# Fitting an antibody to a Streptomyces hydrolase

The surface of interest on this target, a sequence from a Streptomyces MBL fold metallo-hydrolase, is made of strands, a helical stretch and nearby loops. It mixes hydrophobic side chains with charged ones.

Target sequence: MAVRLTLVSGERTGMVSLWESGAASLLFIDTGTEHTWQDDLVLTSEHDLPRILVPLVKLVEAAADGR

Starting antibody Fv: VH: EVQLVQSGAEVKKPGSSVKVSCKASGGTLRNYVVSWVRQAPGQGLEWMGGIIPIYDYTNYAQKFQGRVTITADESTSTAYMELSSLRSEDTAVYYCARNYEIKKEEDEFSWGQGTLVTVSS VL: NFMLTQPHSVSESPGKTVTISCTRSSGSISSNNLYWYQQRPGSAPTTVIYRGSNRPSGVPDRFSGSIDSSSNSASLTISGLKTEDEADYYCQSFFFFLVIMVFGGGTKLTVL

The predicted pose of the binder on its target:
């Protein structure tokens, strides 16, 4: 069973899929620059989840803030 | 192209701390991923941690968690790596690198010249 | 969570072709985050391949990178080998917004 979080801001989309095994799939898409990035990794604890979510949120929202 | 200029070589005693600087000449650090990597004599490259200054986001290799602090000063375009509780095994050349421009989403290929830190009694 | 394994050393004669492997221990290898560095003795590393197969400006086209998903590995291939190519070579995975890097153990290339 996977839990999926999708973040959208303007032309940027970030996605995290997480399985009970600790496997995670990350996706970032920027349709404005046509840049797509994805990878898989294994989270060793639930404490690892904020460490990937915070920067992903900031990346997706950066264009909206002008930061 | 930008140049990353690091502080000079240091000789330290066990148990002390060292703080290495990395200044971006001809550029900035604020929108970049900045990494710190070390290399002990005759050994491979070992990642220590890094920072994205604009997000005030740091991440450290587990091996160094608790002993390393990475910071950046946007006004001087300088990153710092401080390693505490030094041991002889920390003798290495320490490198900074500016790896990725976050807003432009572009790879970066800048490395500092390296800083030799020698830990001896 | 994973390791990148490289041969400890490789050697080949000038003018020939050498391939250096880089195998990922768990999870799928991805060109999106796979880099190769050259480090000559006494010098800082320099990037020779980024995102699996791309060359930074100034890197000769005799350097090429590839991914083999069936063996879960990356390869750096250097054709027309020159004595100046004698160096240590590192593969690396880089997760840019997470600021996570994993280096391979490095490969010493000898040109004889």
């Amino acid at each position: 069973m996977a839990v999926r979080l999708t973040l959208v801001s303007g032309e940027r989309t970030g996605m995290v899929s997480l399985w009970e095994s600790g496997a995670a799939s990350l996706l970032f898409i920027d349709t404005g620059t046509e840049h797509t990035w994805q990878d898989d990794l294994v989270l060793t604890s639930e404490h690892d989840l904020p460490r990937i979510l915070v920067p992903l949120v900031k990346l997706v929202e950066a264009a909206a803030d002008g930061r | 192209e930008v140049q990353l200029v690091q502080s000079g070589a240091e000789v330290k005693k066990p148990g002390s701390s060292v703080k290495v600087s990395c200044k971006a000449s001809g550029g900035t650090l604020r929108n970049y991923v900045v990494s710190w990597v070390r290399q002990a004599p005759g050994q491979g490259l070992e990642w220590m941690g890094g920072i994205i200054p604009i997000y005030d986001y740091t991440n450290y290799a587990q091996k160094f968690q608790g002993r390393v602090t990475i910071t950046a000063d946007e006004s001087t375009s300088t990153a710092y790596m401080e390693l505490s509780s030094l041991r002889s095994e920390d003798t290495a050349v320490y490198y900074c690198a500016r790896n990725y421009e976050i807003k432009k989403e572009e790879d970066e290929f800048s490395w500092g010249q390296g800083t030799l830190v020698t830990v001896s009694s | 969570n994973f390791m990148l394994t490289q041969p400890h050393s490789v050697s080949e004669s000038p003018g020939k072709t050498v391939t250096i492997s880089c195998t990922r221990s768990s999870g799928s290898i991805s060109s999106n985050n796979l880099y190769w560095y050259q480090q000559r003795p006494g010098s800082a590393p320099t990037t020779v391949i980024y995102r699996g197969s791309n060359r930074p400006s100034g890197v000769p086209d005799r350097f090429s990178g590839s991914i083999d998903s069936s063996s879960n590995s990356a390869s750096l291939t250097i054709s027309g080998l020159k004595t100046e190519d004698e160096a240590d070579y590192y593969c690396q995975s880089f997760f840019f917004f997470l600021v996570i890097m994993v280096f391979g153990g490095g490969t010493k290339l000898t040109v004889l």

Numbering is sequential along each chain. Antibody residues are marked heavy or light, and all others belong to the target. Structures and binding changes alike come from computation, not laboratory measurement.

Each candidate is made from the running best and compared with it. At first that is the starting design, which the model cannot place confidently on the target.

## The third loop of each chain

Problem: What does heavy Glu105Gln do in CDR-H3?

Solution: It is predicted to leave binding about the same and is not kept. The mutation removes a charge while preserving size, but neither version docks convincingly, so there are no contacts to compare.

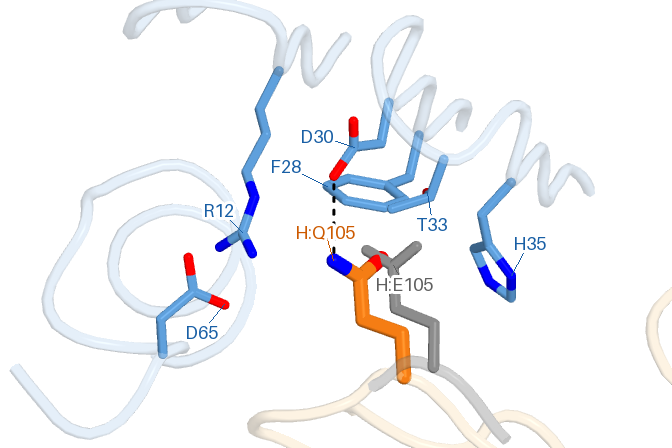
Heavy Glu105Gln is shown with the old side chain gray, the new one orange, and target residues including Arg12, Thr33 and His35 blue. The close-ups each come from a single predicted structure, whose polar contacts are dashed; the description keeps to bonds found in a majority of the models.

Problem: How does light Phe97Ile, in CDR-L3, fare?

Solution: It is predicted to boost binding and becomes the running best. A confident pose appears, with light Ile97 against target Leu26, Leu27, Phe28, Trp37, Gln38 and Asp39, and its backbone hydrogen-bonded to Asp39. A compact, branched side chain probably fits this largely hydrophobic strand surface better than a ring.

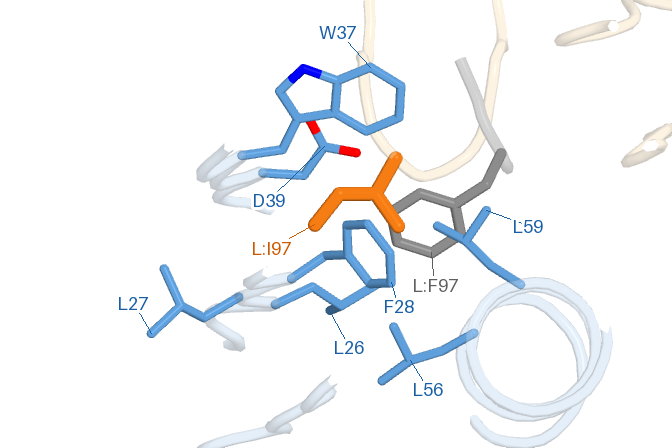
Light Phe97Ile is shown with target Leu26, Phe28, Trp37 and Asp39.

## CDR-H2 and the target helix

Problem: What follows from heavy Tyr57Met/light Phe96Trp?

Solution: The pair is expected to reduce affinity sharply and is dropped. Heavy Tyr57 lies against target Pro55, Lys58 and Leu59 in the running best, while light Phe96 meets Trp37 and bonds through its backbone to Asp39. The candidate has no reliable pose. Either removing one ring or enlarging the other could be responsible.

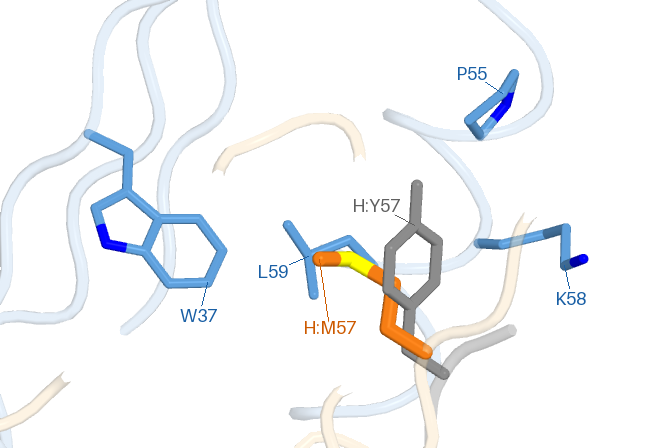
Heavy Tyr57Met is laid onto the earlier pose, with target Pro55, Lys58 and Leu59.

Problem: What is the effect of heavy Ile52Arg, in CDR-H2?

Solution: It is predicted to boost binding greatly and is carried forward. The isoleucine has no consistent partner, whereas arginine reaches target Leu59. The pose shifts, bringing heavy Tyr55 against Lys58, light Phe96 against Leu59 and light Ile97 against Leu56. Heavy Ile102 leaves Trp37, light Leu98 leaves Pro55, and heavy Glu105 loses a hydrogen bond to His35. No salt bridge appears, so the benefit may come from arginine's reach and the new seating on the helix.

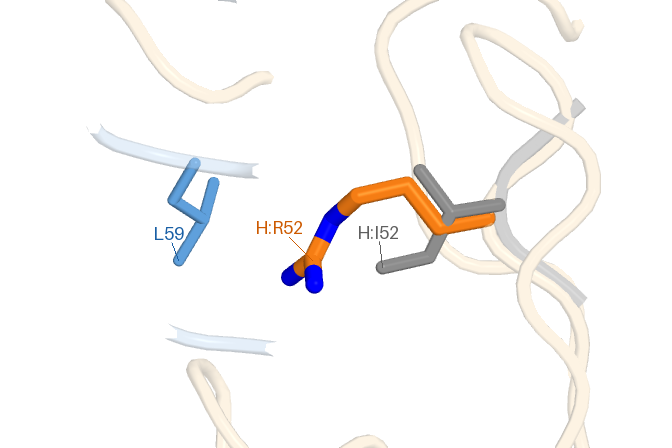
Heavy Ile52Arg is shown beside target Leu59, with the old binder laid onto the new pose.

Problem: How does heavy Asn31Gln/Tyr55Leu compare?

Solution: This candidate is expected to enhance affinity and takes over as the running best. Heavy position 31, in CDR-H1, has no lasting contact either way. Heavy Leu55 keeps the tyrosine's packing with target Lys58 and Leu59, gives up Ala62, and adds a backbone hydrogen bond to Lys58. Heavy Tyr57 also gains Val54. The contacts point toward the leucine, but neither mutation is tested alone.

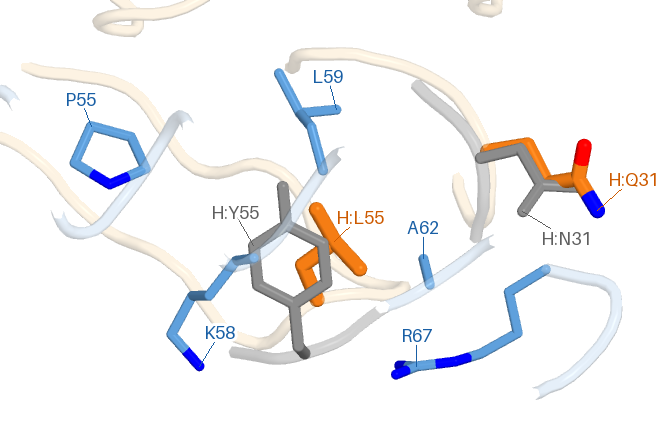
Heavy Asn31Gln/Tyr55Leu is shown with target Lys58, Leu59, Ala62 and Arg67.

## Heavy-chain contacts across the site

Problem: What happens with heavy Ile102Phe, in CDR-H3?

Solution: The mutation is predicted to diminish binding and is set aside. Isoleucine spans target Phe28 on a strand and Leu59 on the helix. Phenylalanine only grazes Thr33, His35, Trp37 and Gly66, although heavy Gln31 gains contact with Gly66. The ring seems unable to occupy the same hydrophobic space.

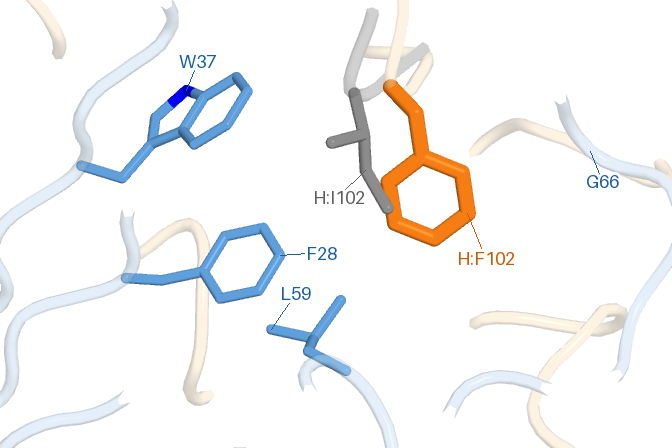
Heavy Ile102Phe is drawn with target Phe28, Trp37, Leu59 and Gly66.

Problem: What does heavy Tyr57Phe/Glu105Ser do?

Solution: It is expected to reduce affinity, so the running best stands. Heavy position 57 loses its hold on target Val54, Pro55 and Lys58, and heavy position 105 no longer brushes His35. In the shifted pose, heavy Leu55 gains Pro55 but loses its bond to Lys58, light Ser30 replaces light Arg24 as a partner for Asp40, and light Phe95 leaves Asp39. The tyrosine hydroxyl may matter, but this pair cannot establish that.

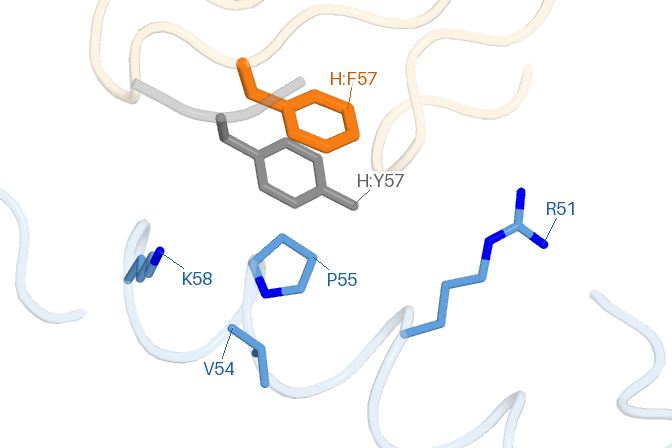
Heavy Tyr57Phe is shown with target Arg51, Val54, Pro55 and Lys58.

## CDR-L3, CDR-H3 and the target strands

Problem: How does light Phe96Leu fare?

Solution: It is predicted to diminish binding greatly and is not kept. Leucine retains both the packing with target Trp37 and the backbone bond to Asp39, and heavy Lys103 even gains a backbone bond to His35. These contacts do not explain the loss. Possibly a flat ring complements the tryptophan better.

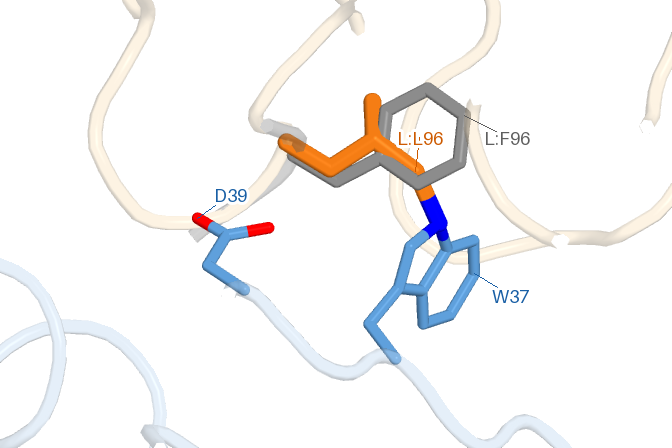
Light Phe96Leu appears beside target Trp37 and Asp39.

Problem: What comes of light Ile97Ser?

Solution: This mutation is expected to reduce affinity severely and is discarded. Light Ile97 nestles among target Leu26, Leu27, Phe28, Asp39, Leu56 and Leu59, linking strands and helix. With serine, the model finds no dependable pose. A small polar group presumably leaves that hydrophobic pocket unfilled.

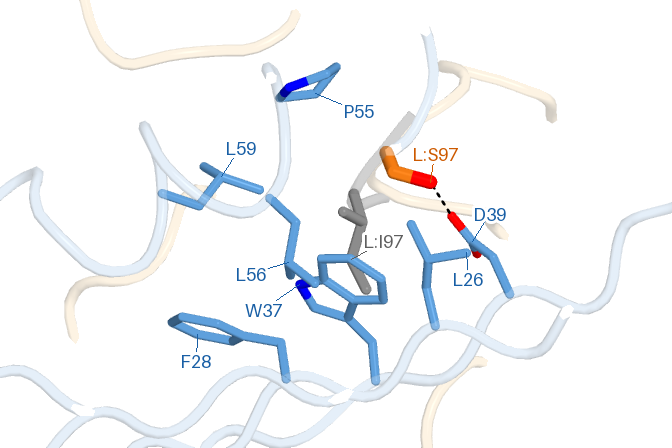
Light Ile97Ser is shown with target Leu26, Phe28, Leu56 and Leu59.

Problem: What does heavy Glu105Ser do on its own?

Solution: It is predicted to diminish binding greatly, and glutamate stays. A glancing contact with target His35 disappears, as do heavy Tyr57's packing with Val54 and light Arg24's bond to the Asp40 backbone. The local change hardly explains so large an effect, which may be indirect. The penalty is milder alongside heavy Tyr57Phe, so that earlier loss cannot simply be assigned to the missing hydroxyl.

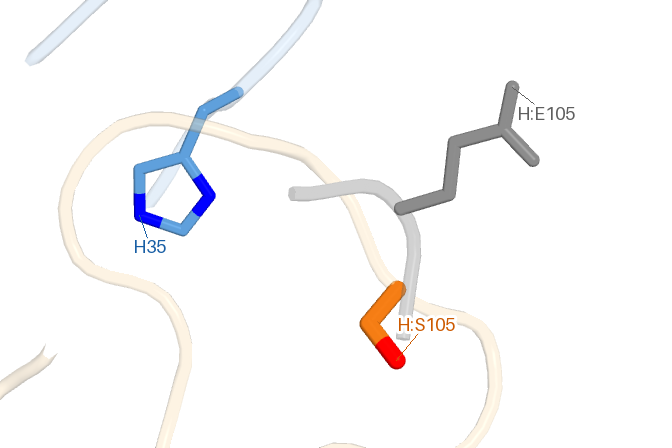
Heavy Glu105Ser is drawn beside target His35.

Problem: How does light Ile97Leu/Leu98Tyr compare?

Solution: Together these are expected to reduce affinity sharply, and neither is kept. Light position 97 trades target Leu27, Phe28, Asp39 and Leu59 for packing with Trp37, Ile52 and Pro55. Light Leu98 lies against Leu26, Asp39, Leu41 and Ile52, but tyrosine keeps only Ile52, loses the backbone bond to Asp39, and bonds to the Arg51 and Ile52 backbones. The pose shifts, weakening the helix contacts of heavy Leu55 and Tyr57. The new bonds apparently cannot repay the disturbed fit, whichever mutation causes it.

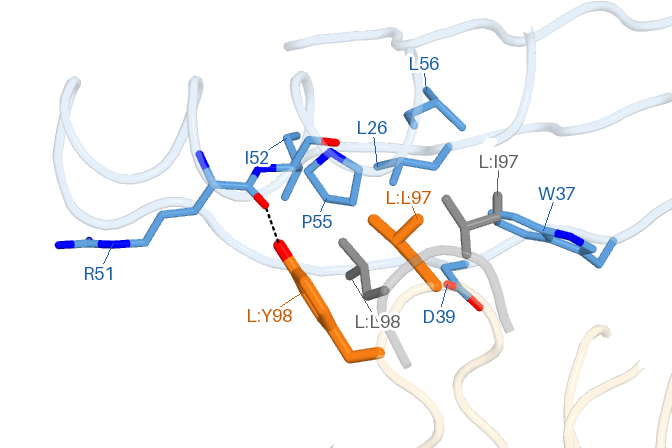
Light Ile97Leu/Leu98Tyr is shown with target Leu26, Asp39, Arg51 and Ile52.

Problem: What follows from heavy Ile102Val/light Ile97Phe?

Solution: The candidate is predicted to diminish binding greatly and is dropped. The shorter heavy Val102 loses target Phe28 and Leu59 and merely skims Thr33. Light Phe97 still occupies the pocket, but heavy Arg52 leaves Leu59, heavy Tyr57 leaves Lys58, and light Arg24 loses its bond to Asp40. Too little bulk at one position, too much at the other, or both could account for this.

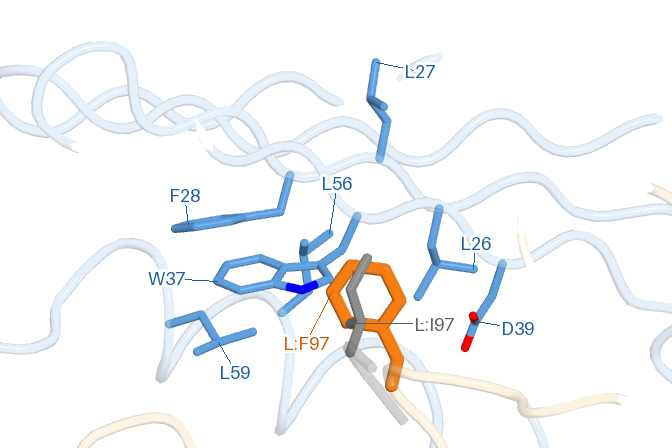
Light Ile97Phe is drawn with target Leu26, Phe28, Trp37 and Leu59.

Problem: What is the effect of heavy Lys104Arg/light Ile97Asp?

Solution: It is expected to reduce affinity severely, leaving the running best unchanged. Beforehand, heavy Lys104 only brushes target His35 while light Ile97 fills the pocket. Afterward, the antibody cannot be placed with confidence. Aspartate is the likelier cause, since it would bury a negative charge near target Asp39, although it is not tested separately.

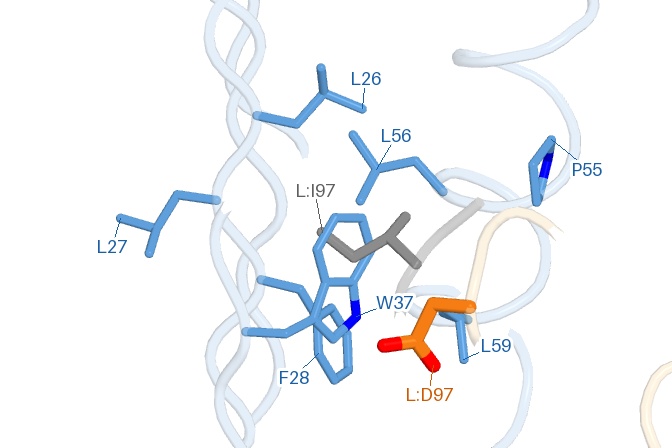
Light Ile97Asp is shown with target Leu26, Phe28, Leu56 and Leu59.

## The target's C-terminus and hydrophobic pocket

Problem: What happens with heavy Ile54Leu, in CDR-H2?

Solution: The swap is predicted to diminish binding and is not adopted. Isoleucine rests against target Arg67 and hydrogen-bonds to it through the backbone, whereas leucine holds no stable contact. The two are the same size, so the position of the branch probably matters.

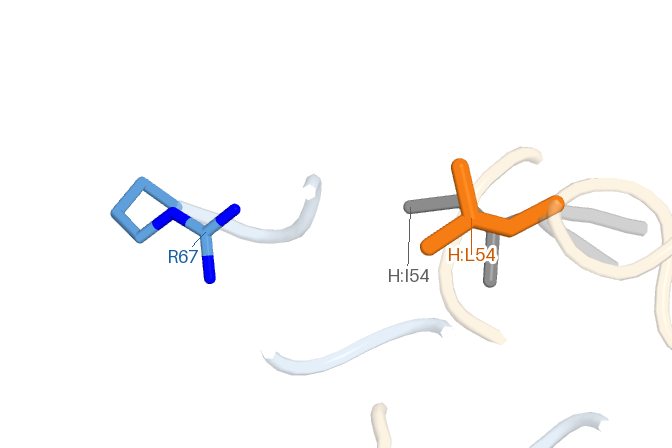
Heavy Ile54Leu appears beside target Arg67.

Problem: How does light Ile97Tyr fare?

Solution: Tyrosine is expected to reduce affinity sharply and is set aside. Where isoleucine joins the target's strands to its helix, this candidate yields no trustworthy pose. A large ring with a polar tip probably suits the pocket in neither shape nor chemistry.

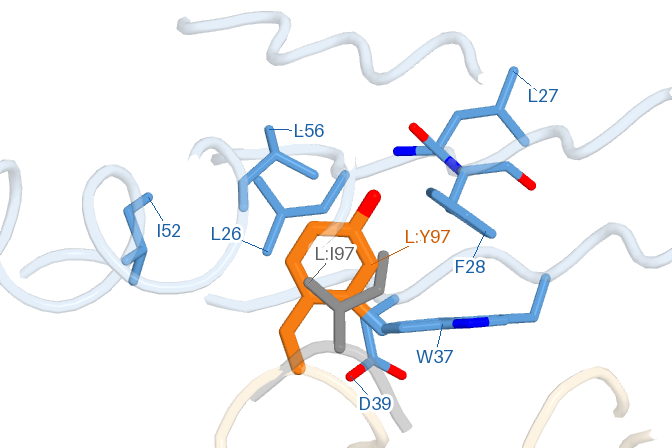
Light Ile97Tyr is shown with target Leu26, Phe28, Ile52 and Leu56.

Problem: What does light Ile97Phe do on its own?

Solution: Restoring the starting residue is predicted to diminish binding greatly, so isoleucine stays. Phenylalanine keeps the isoleucine's partners and adds target Gln38 and Pro55. However, light Leu98 loses Leu26, heavy Tyr57 loses Lys58, and light Arg24 loses its bond to Asp40. The ring seems to make its extra contacts at the expense of the wider interface.

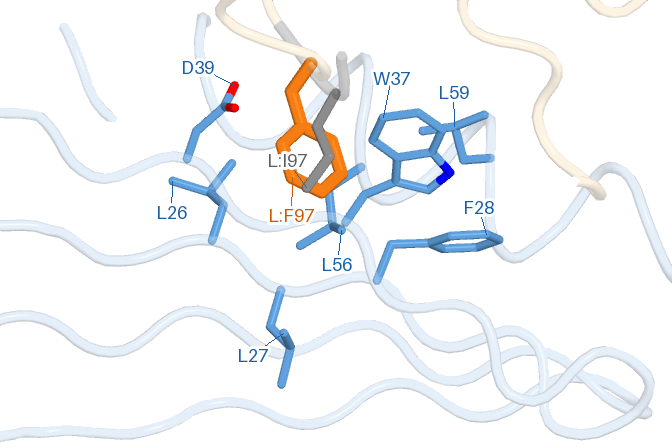
Light Ile97Phe is drawn with target Leu26, Phe28, Asp39 and Leu56.

## The whole interface

The overall best design carries heavy Asn31Gln/Ile52Arg/Tyr55Leu and light Phe97Ile. Together these are expected to enhance affinity greatly over the start, and the modelled interface is confident.

Final sequence: VH: EVQLVQSGAEVKKPGSSVKVSCKASGGTLRQYVVSWVRQAPGQGLEWMGGIRPILDYTNYAQKFQGRVTITADESTSTAYMELSSLRSEDTAVYYCARNYEIKKEEDEFSWGQGTLVTVSS VL: NFMLTQPHSVSESPGKTVTISCTRSSGSISSNNLYWYQQRPGSAPTTVIYRGSNRPSGVPDRFSGSIDSSSNSASLTISGLKTEDEADYYCQSFFFILVIMVFGGGTKLTVL

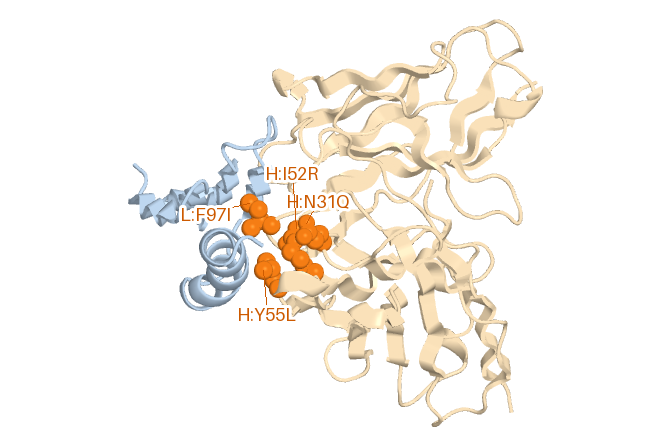
The whole complex is shown with the target pale blue, the binder pale orange, and side chains that differ from the start as orange spheres.

The predictions favor a hydrophobic CDR-L3 whose backbone, at light positions 96 to 98, hydrogen-bonds to target Asp39. They prefer phenylalanine at light 96 against Trp37, and compact, branched isoleucine at light 97 between strands and helix. Leucine at light 98 extends the packing to Leu41 and Ile52.

On the helix, they favor a long arginine at heavy 52 reaching Leu59, with heavy Leu55 and Tyr57 around Lys58, though the latter positions are varied only in pairs of mutations. Isoleucine is preferred both at heavy 54, beside Arg67, and at heavy 102, across Phe28 and Leu59. Heavy Glu105 is worth keeping despite its faint contact.

The predictions argue against polar or aromatic residues at light 97, leucine at light 96 or heavy 54, phenylalanine at heavy 102, and serine at heavy 105. On this surface, they favor hydrophobic side chains of the fitting shape over added bulk.